# Antibody replacements against a Listeria Knr4/Smi1-like protein

The target is a Knr4/Smi1-like domain-containing protein from Listeria, its residues written without a prefix: MARNTKLARENGLSDAFIAIAEDGTGDLLCLRIGDSAELLREVYVWLHETCECEQIYRDLGEMIRMQE

The starting antibody Fv, numbered sequentially along its heavy (H:) and light (L:) chains, is: VH: QVQLVQSGAEVKKPGASVKVSCKASGYTFTKYSIHWVRQAPGQGLEWMGTIHPRYGVTNYAQKFQGRVSMTRDTSTSTVYMELSSLRYEDTAVYYCARNVSIVSDDPSLPDVVYLDYWGQGTLVTVSS VL: QSVLTQPASVSGSPGQSITISCTGTSSDVGGDNYVSWYQQHPGKAPKLMIYENTKRASGVSSRFSGSKSGNTASLTISGLQAEDEADYYCFSHASDLSYVFGGGTKLTVL

Predicted structure:
């Protein structure tokens, strides 16, 4: 994940995000870094083709529950 | 030339279900969530929920929880909204609309969300 | 969340300015939250006019402007024209990943 975050930031991912998973298409699931360097709860998808983010889950618990 | 094209009008009896489709073109279908919004005759717009086509993640307005199901087919770039246990008050035009999000680097600011392209609407009439 | 409060109707004469209000709470319209505005002519789908409180969508006349103060967002149409006669809806965040429209305002041009 550190390498994926570094490569994504070289290709437009904001420094305010850290990759937590790759979705198999080059897009990344990310968490946001707060003002005090904490990880915030909201889960985003970073779109490698457009370099945009969209919130997809309220938190990691929701993401895990929806994996069924 | 983003386009959302919806299925045709439907007439249903109370207690039945209806499934409305919305086919997307002119953009990468799996990259943007789709909202469903309805409008009863002479009434305002009512938000029903969203689906993210890549992940199948849905969020429904509490009013419709348990009666609405949103799905997608990525091979045809189509989202579906199914409303069950239909009642007379479900008579409405149903719209799909594309989500746009703008996410700030400042974590204290909420995301900007708006609906930039809309389907033409699908009239569902519930009648005995 | 329920419905954001808009006046049921407003009217104006050609050339005048009118304002349509959209009132909610500090958790939807207020604070740092964002409002968008949609125009709907009879029998047509809604069309995005304003997003991010104040920004005009592509192709929208500069006669349309948006603003927000406290828990009230406003859509102002200057130089009113017959084609502006339509229904107008505000739209905002309601809770996490949930959204709400205003009740709608019918604008009549007299």
């Amino acid at each position: 994940m550190a390498r994926n975050t570094k490569l994504a930031r070289e290709n437009g991912l904001s420094d305010a995000f850290i990759a937590i998973a790759e979705d198999g298409t080059g897009d990344l699931l990310c968490l946001r870094i707060g003002d005090s360097a904490e990880l915030l709860r909201e889960v985003y998808v970073w779109l490698h083709e457009t370099c945009e983010c969209e919130q997809i889950y309220r938190d990691l618990g929701e993401m895990i529950r929806m994996q069924e | 030339q983003v386009q959302l094209v919806q299925s045709g009008a439907e007439v249903k009896k109370p207690g039945a279900s209806v499934k409305v489709s919305c086919k997307a073109s002119g953009y990468t279908f799996t990259k943007y969530s789709i909202h469903w919004v309805r409008q009863a005759p002479g009434q305002g717009l009512e938000w029903m929920g969203t689906i993210h086509p890549r992940y199948g993640v849905t969020n429904y307005a509490q009013k419709f929880q348990g009666r609405v199901s949103m799905t997608r087919d990525t091979s045809t770039s189509t989202v579906y909204m199914e409303l069950s246990s239909l009642r007379y008050e479900d008579t409405a035009v149903y719209y799909c609309a594309r989500n746009v999000s703008i996410v700030s680097d400042d974590p204290s600011l909420p995301d900007v969300v708006y609906l930039d392209y809309w389907g033409q609407g699908t009239l569902v009439t519930v009648s005995s | 969340q329920s419905v954001l409060t808009q006046p049921a109707s407003v009217s104006g004469s050609p050339g005048q300015s009118i304002t349509i209000s959209c009132t909610g709470t500090s958790s939807d319209v207020g604070g740092d939250n964002y409002v968008s505005w949609y125009q709907q002519h009879p029998g047509k789908a809604p069309k995005l006019m304003i997003y991010e409180n104040t920004k005009r969508a592509s192709g929208v006349s500069s006669r349309f402007s948006g603003s927000k103060s406290g828990n009230t967002a406003s859509l102002t149409i200057s130089g009113l024209q017959a084609e502006d006669e339509a229904d107008y809806y505000c739209f905002s965040h309601a809770s996490d990943l949930s959204y709400v429209f205003g009740g709608g305002t019918k604008l009549t041009v007299l």

All structures and binding effects here are predictions from computer-built interfaces, not measurements.

## The CDR-H3 loop

What does arginine in place of H:Ser108 do?

The candidate is expected to bind about as well as the starting design, which remains the parent. The serine has no consistent partner, while arginine rests against Asp35, in a target loop, and forms a salt bridge with it. The new charge pair brings no evident gain.

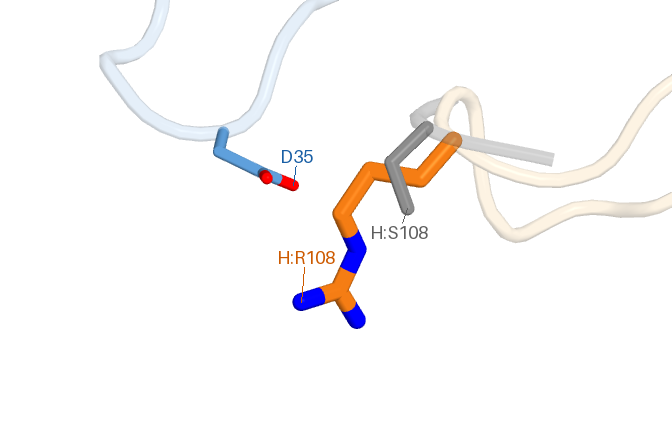
Arginine in place of H:Ser108 near Asp35, with the old side chain gray, the new one orange and the target blue. The close-ups each come from a single predicted structure, whose polar contacts are dashed; a bond that most other predictions lack is treated as absent in the text.

How does tryptophan in place of H:Asp106 fare?

It is expected to be a much weaker binder and is set aside. The aspartate lies near the like charge of Asp35 and hydrogen-bonds to Arg32 through the backbone. Tryptophan removes that charge, but the candidate cannot be placed reliably on the target. The large ring may not fit this bend of the loop.

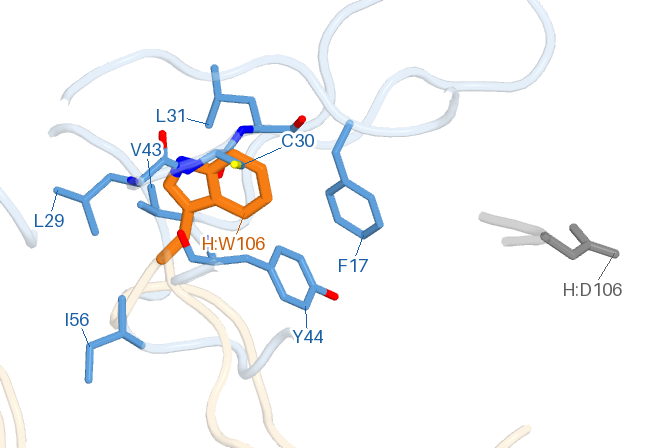
Tryptophan in place of H:Asp106, laid onto the parent's pose, with target residues including Phe17, Leu29 and Tyr44.

What about arginine in place of H:Val100?

A stronger binder is expected, and this candidate becomes the parent. Valine makes no lasting contact, whereas arginine forms a salt bridge with Glu52 on a target strand. That pairing apparently outweighs the loss of H:Val57's contact with Ile56 and L:Asp96's salt bridge with Arg41.

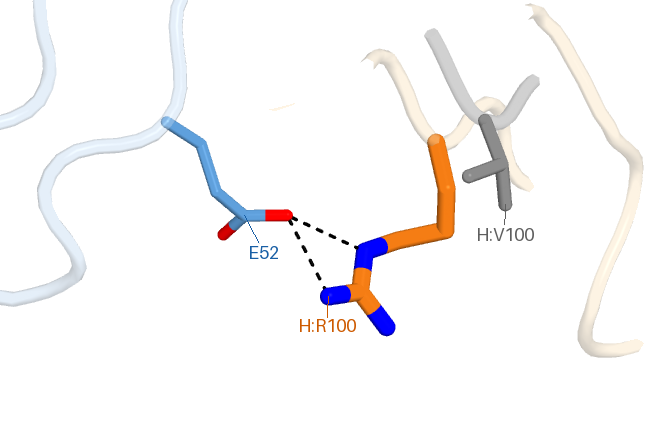
Arginine in place of H:Val100, shown with Glu52.

## The CDR-H2 loop

What follows from aspartate in place of H:Asn59?

This candidate is expected to be a far weaker binder, so the parent stays. Asparagine hydrogen-bonds to Arg58, in a target loop. An acid might seem a natural partner for that arginine, yet no dependable bound arrangement emerges, and there are no new contacts to explain why.

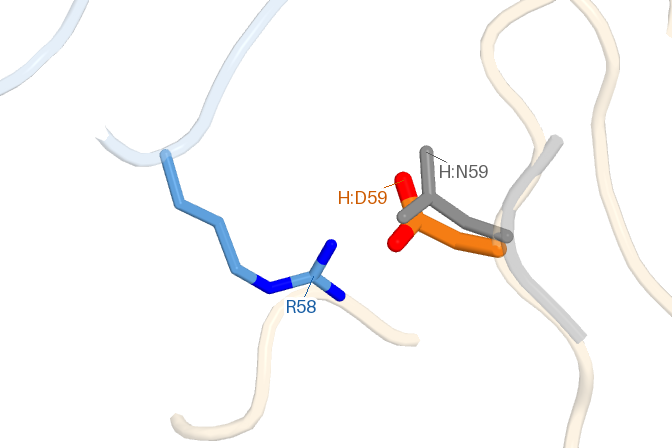
Aspartate in place of H:Asn59, laid onto the parent's pose near Arg58.

What happens with glycine in place of H:Tyr55?

The expected result is a weaker binder, which is not kept. Tyrosine hydrogen-bonds to Asp23 and sets its ring against Leu29, Val45 and Ile56, while glycine only grazes Tyr57 and Met66. H:Arg54 also loses its bond to the Asp23 backbone, and L:Asp96 its packing and salt bridge with Arg58. New contacts from H:Val57 to Glu62 and H:Asn99 to Glu54 seem poor compensation for uncovering a hydrophobic patch.

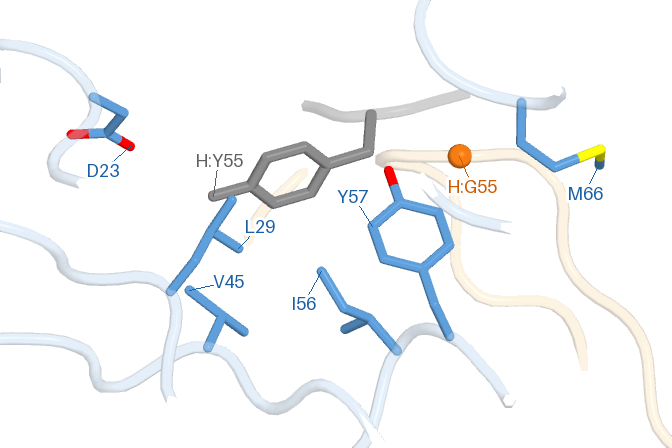
Glycine in place of H:Tyr55, with Asp23, Leu29, Val45, Ile56, Tyr57 and Met66.

How does the design respond to leucine in place of H:Asn59?

It is expected to be a much weaker binder, and asparagine stays. Leucine's side chain cannot make the hydrogen bond to Arg58, and the modelled complex is too uncertain to read. Together with the aspartate result, this suggests that the position favors a polar but neutral amide.

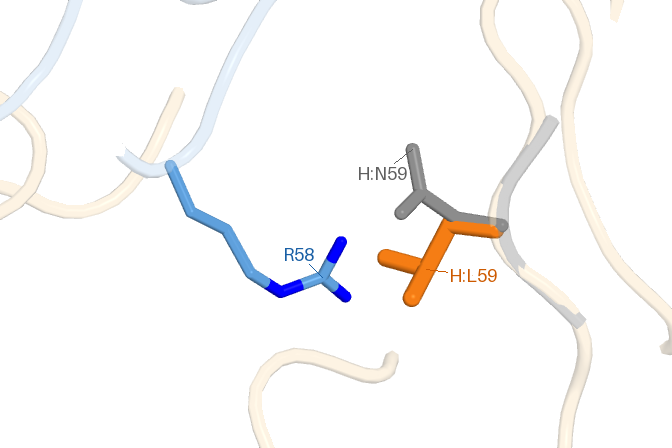
Leucine in place of H:Asn59, laid onto the parent's pose near Arg58.

## CDR-H1 and CDR-H3 around Leu47 to Glu54

What comes of tryptophan in place of H:Ile102?

A far weaker binder is expected, leaving the parent unchanged. Isoleucine has no regular contact with the target, and with tryptophan the antibody finds no trustworthy placement. The isoleucine may help shape the loop, or there may be too little room for the ring.

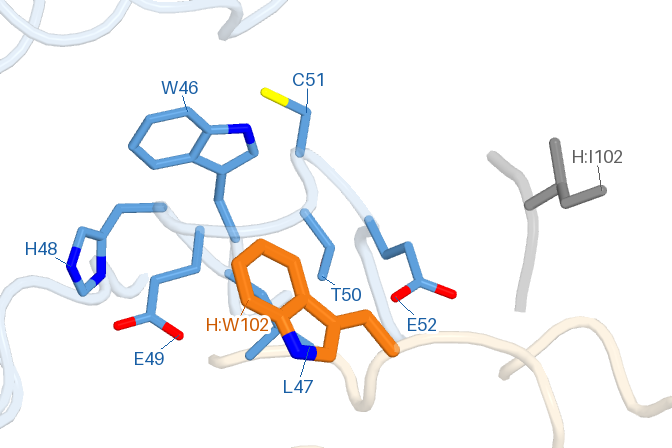
Tryptophan in place of H:Ile102, laid onto the parent's pose beside target residues Trp46 to Glu52.

And histidine in place of H:Lys31?

This candidate is expected to be a stronger binder and takes over as the parent. Lysine forms a salt bridge with Asp27 and touches Leu47. Histidine gives up the bridge and lies against both Leu47 and Glu49. Elsewhere, H:Ser33 gains a backbone hydrogen bond with Glu54, H:Val57 regains Ile56, and H:Asp105 meets Ala16. The compact ring may let the whole interface settle more closely.

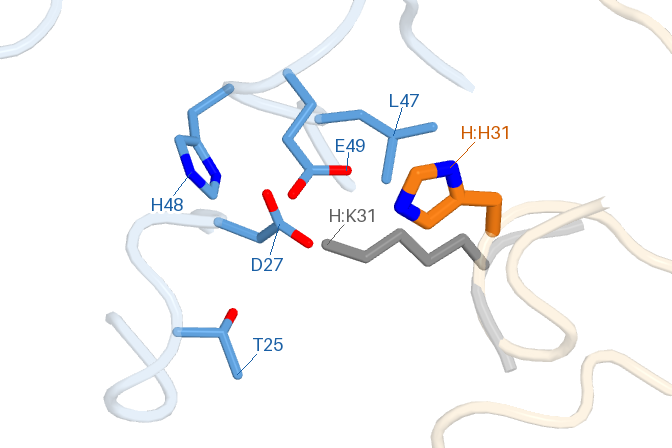
Histidine in place of H:Lys31, with Asp27, Leu47 and Glu49.

What is the effect of valine in place of H:Tyr32?

It is expected to give a weaker binder and is dropped. Tyrosine covers Leu47 and Glu52 and hydrogen-bonds to the latter. Valine, shorter and without a hydroxyl, does neither and merely brushes Glu54.

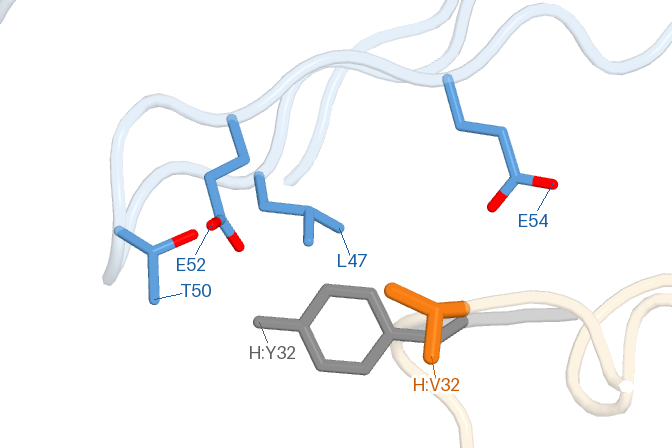
Valine in place of H:Tyr32, with Leu47, Thr50, Glu52 and Glu54.

Where does glutamate in place of H:Arg100 lead?

The candidate is expected to be a much weaker binder, so arginine is retained. The salt bridge with Glu52 gives way to neighboring negative charges. H:Tyr32 loses its hold on Glu52 and H:Ser101 its contact with Glu54, although H:Arg54 now touches Ile56. Repulsion probably unsettles this stretch, which fits arginine's advantage over the neutral valine.

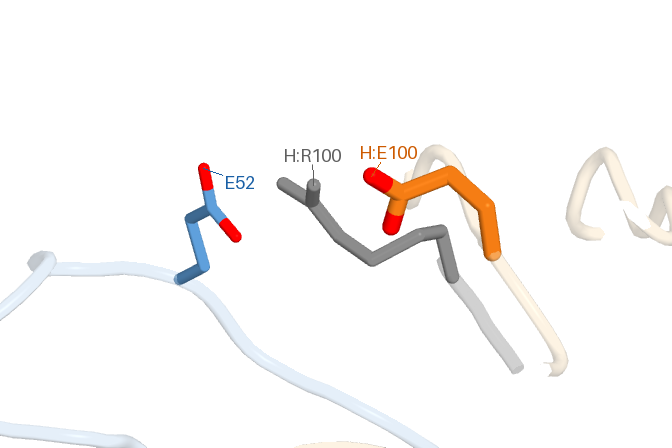
Glutamate in place of H:Arg100, shown with Glu52.

What does glutamate in place of H:Tyr32 bring?

A weaker binder is expected, and the parent stands. The ring's contacts with Leu47 and Glu52 disappear, and the new acid sits near Glu52 and Glu54. H:His52 gains a hydrogen bond to Glu54, but lost packing and repulsion likely count for more.

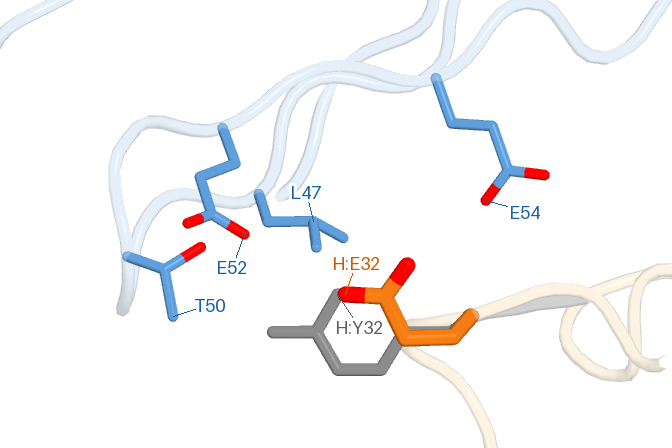
Glutamate in place of H:Tyr32, with Leu47, Thr50, Glu52 and Glu54.

How about asparagine in place of H:Ser101?

This one is expected to be a far weaker binder and goes no further. Serine nestles against Glu54, while the asparagine candidate yields no credible complex. The space may admit only a small side chain.

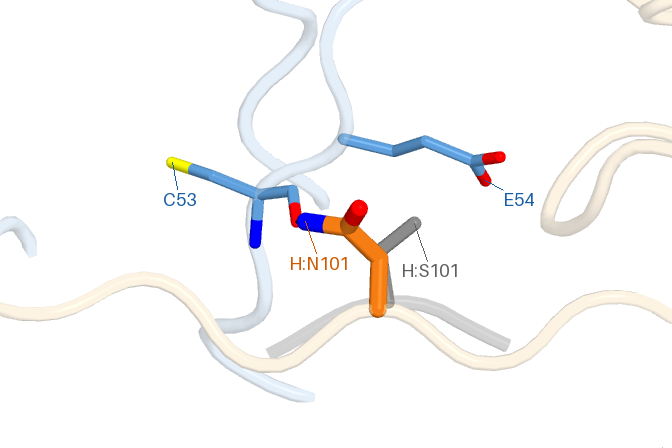
Asparagine in place of H:Ser101, laid onto the parent's pose near Cys53 and Glu54.

What results from arginine in place of H:Tyr32?

The expectation is a much weaker binder, so tyrosine stays. Arginine trades the ring's packing and hydrogen bond for a salt bridge with Glu52. Hydrogen bonds form from H:His52 to Glu54 and, through the backbone, from H:Asp106 to the target's Arg32, but those from H:Ser33 to Glu54 and H:Tyr55 to Asp23 break. Since valine and both charges fall short, the position probably depends on tyrosine's flat ring and hydroxyl.

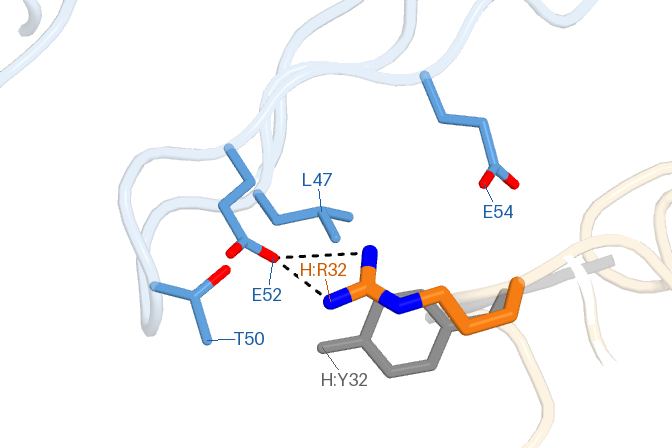
Arginine in place of H:Tyr32, with Leu47, Thr50, Glu52 and Glu54.

## Along the strand from Glu54 to Tyr57

What changes with phenylalanine in place of H:Val57?

The candidate is expected to be a weaker binder and is not adopted. Valine touches Ile56, Tyr57 and the helical Met66. Phenylalanine keeps these and adds Glu62, while H:Asp105 loses Ala16. The contacts do not clearly explain the decline, though the extra bulk may shift the antibody.

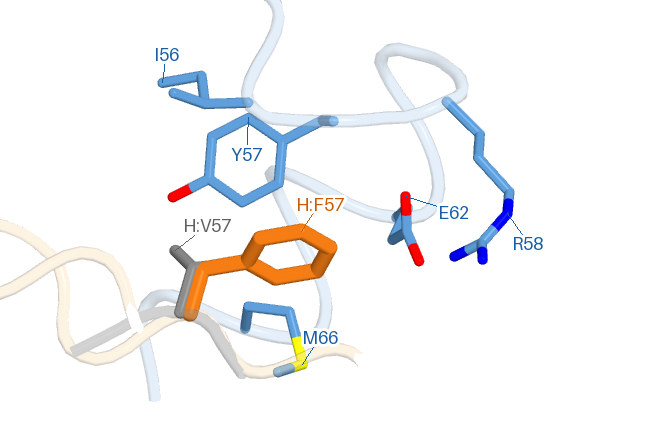
Phenylalanine in place of H:Val57, with Ile56, Tyr57, Arg58, Glu62 and Met66.

What does histidine in place of H:Asn99 do?

It is expected to be a stronger binder and becomes the parent. Asparagine hydrogen-bonds to Glu54, whereas histidine leans against it. H:Ser101 exchanges its Glu54 contact for a hydrogen bond to the Cys53 backbone, and H:Tyr55 adds packing against Asp23. The gain may come from this rearrangement as much as from the ring itself.

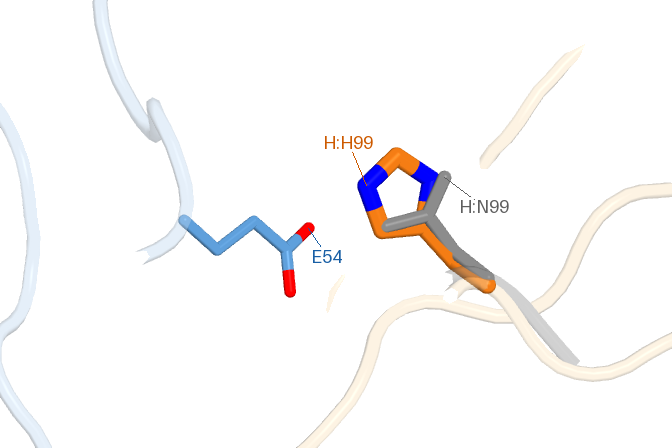
Histidine in place of H:Asn99, shown with Glu54.

## What this target wants

The best design carries H:His31, H:His99 and H:Arg100, and is expected to be a far stronger binder than the start. Its sequence is: VH: QVQLVQSGAEVKKPGASVKVSCKASGYTFTHYSIHWVRQAPGQGLEWMGTIHPRYGVTNYAQKFQGRVSMTRDTSTSTVYMELSSLRYEDTAVYYCARHRSIVSDDPSLPDVVYLDYWGQGTLVTVSS VL: QSVLTQPASVSGSPGQSITISCTGTSSDVGGDNYVSWYQQHPGKAPKLMIYENTKRASGVSSRFSGSKSGNTASLTISGLQAEDEADYYCFSHASDLSYVFGGGTKLTVL

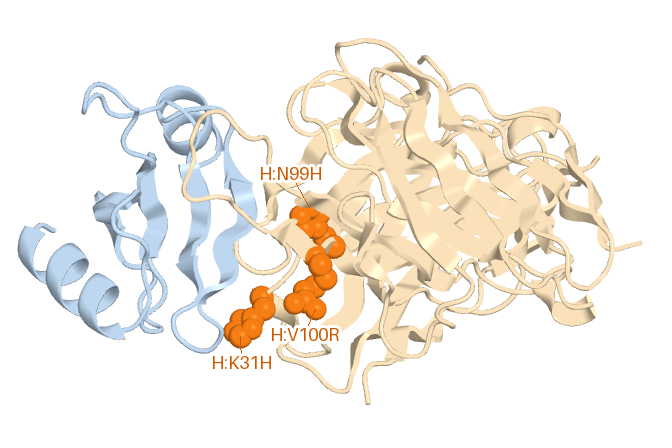
The whole final complex, with the target pale blue, the antibody pale orange and the side chains that differ from the start as orange spheres.

The predictions favor meeting the acidic strand around Glu52 and Glu54 with arginine at H:100, histidine at H:99 and a small serine at H:101, while H:His31 and H:Tyr32 cover Leu47. They also favor tyrosine at H:55 over the Leu29, Val45 and Ile56 patch, a compact valine at H:57, and neutral asparagine at H:59 facing Arg58.

Positions that were never varied also support the modelled interface. H:Ser33 bonds to Glu54, H:Arg54 pairs with Asp23, H:Val103 lies against Phe17, Tyr44 and Cys53, and L:Asp96 pairs with Arg41 and Arg58.

The predictions argue against acids beside Glu52, removing the tyrosine at H:32 or H:55, and adding bulk at H:57, H:101, H:102 or H:106. A new salt bridge is no guarantee of improvement: it comes with a predicted gain at H:100, little change at H:108 and a large loss at H:32.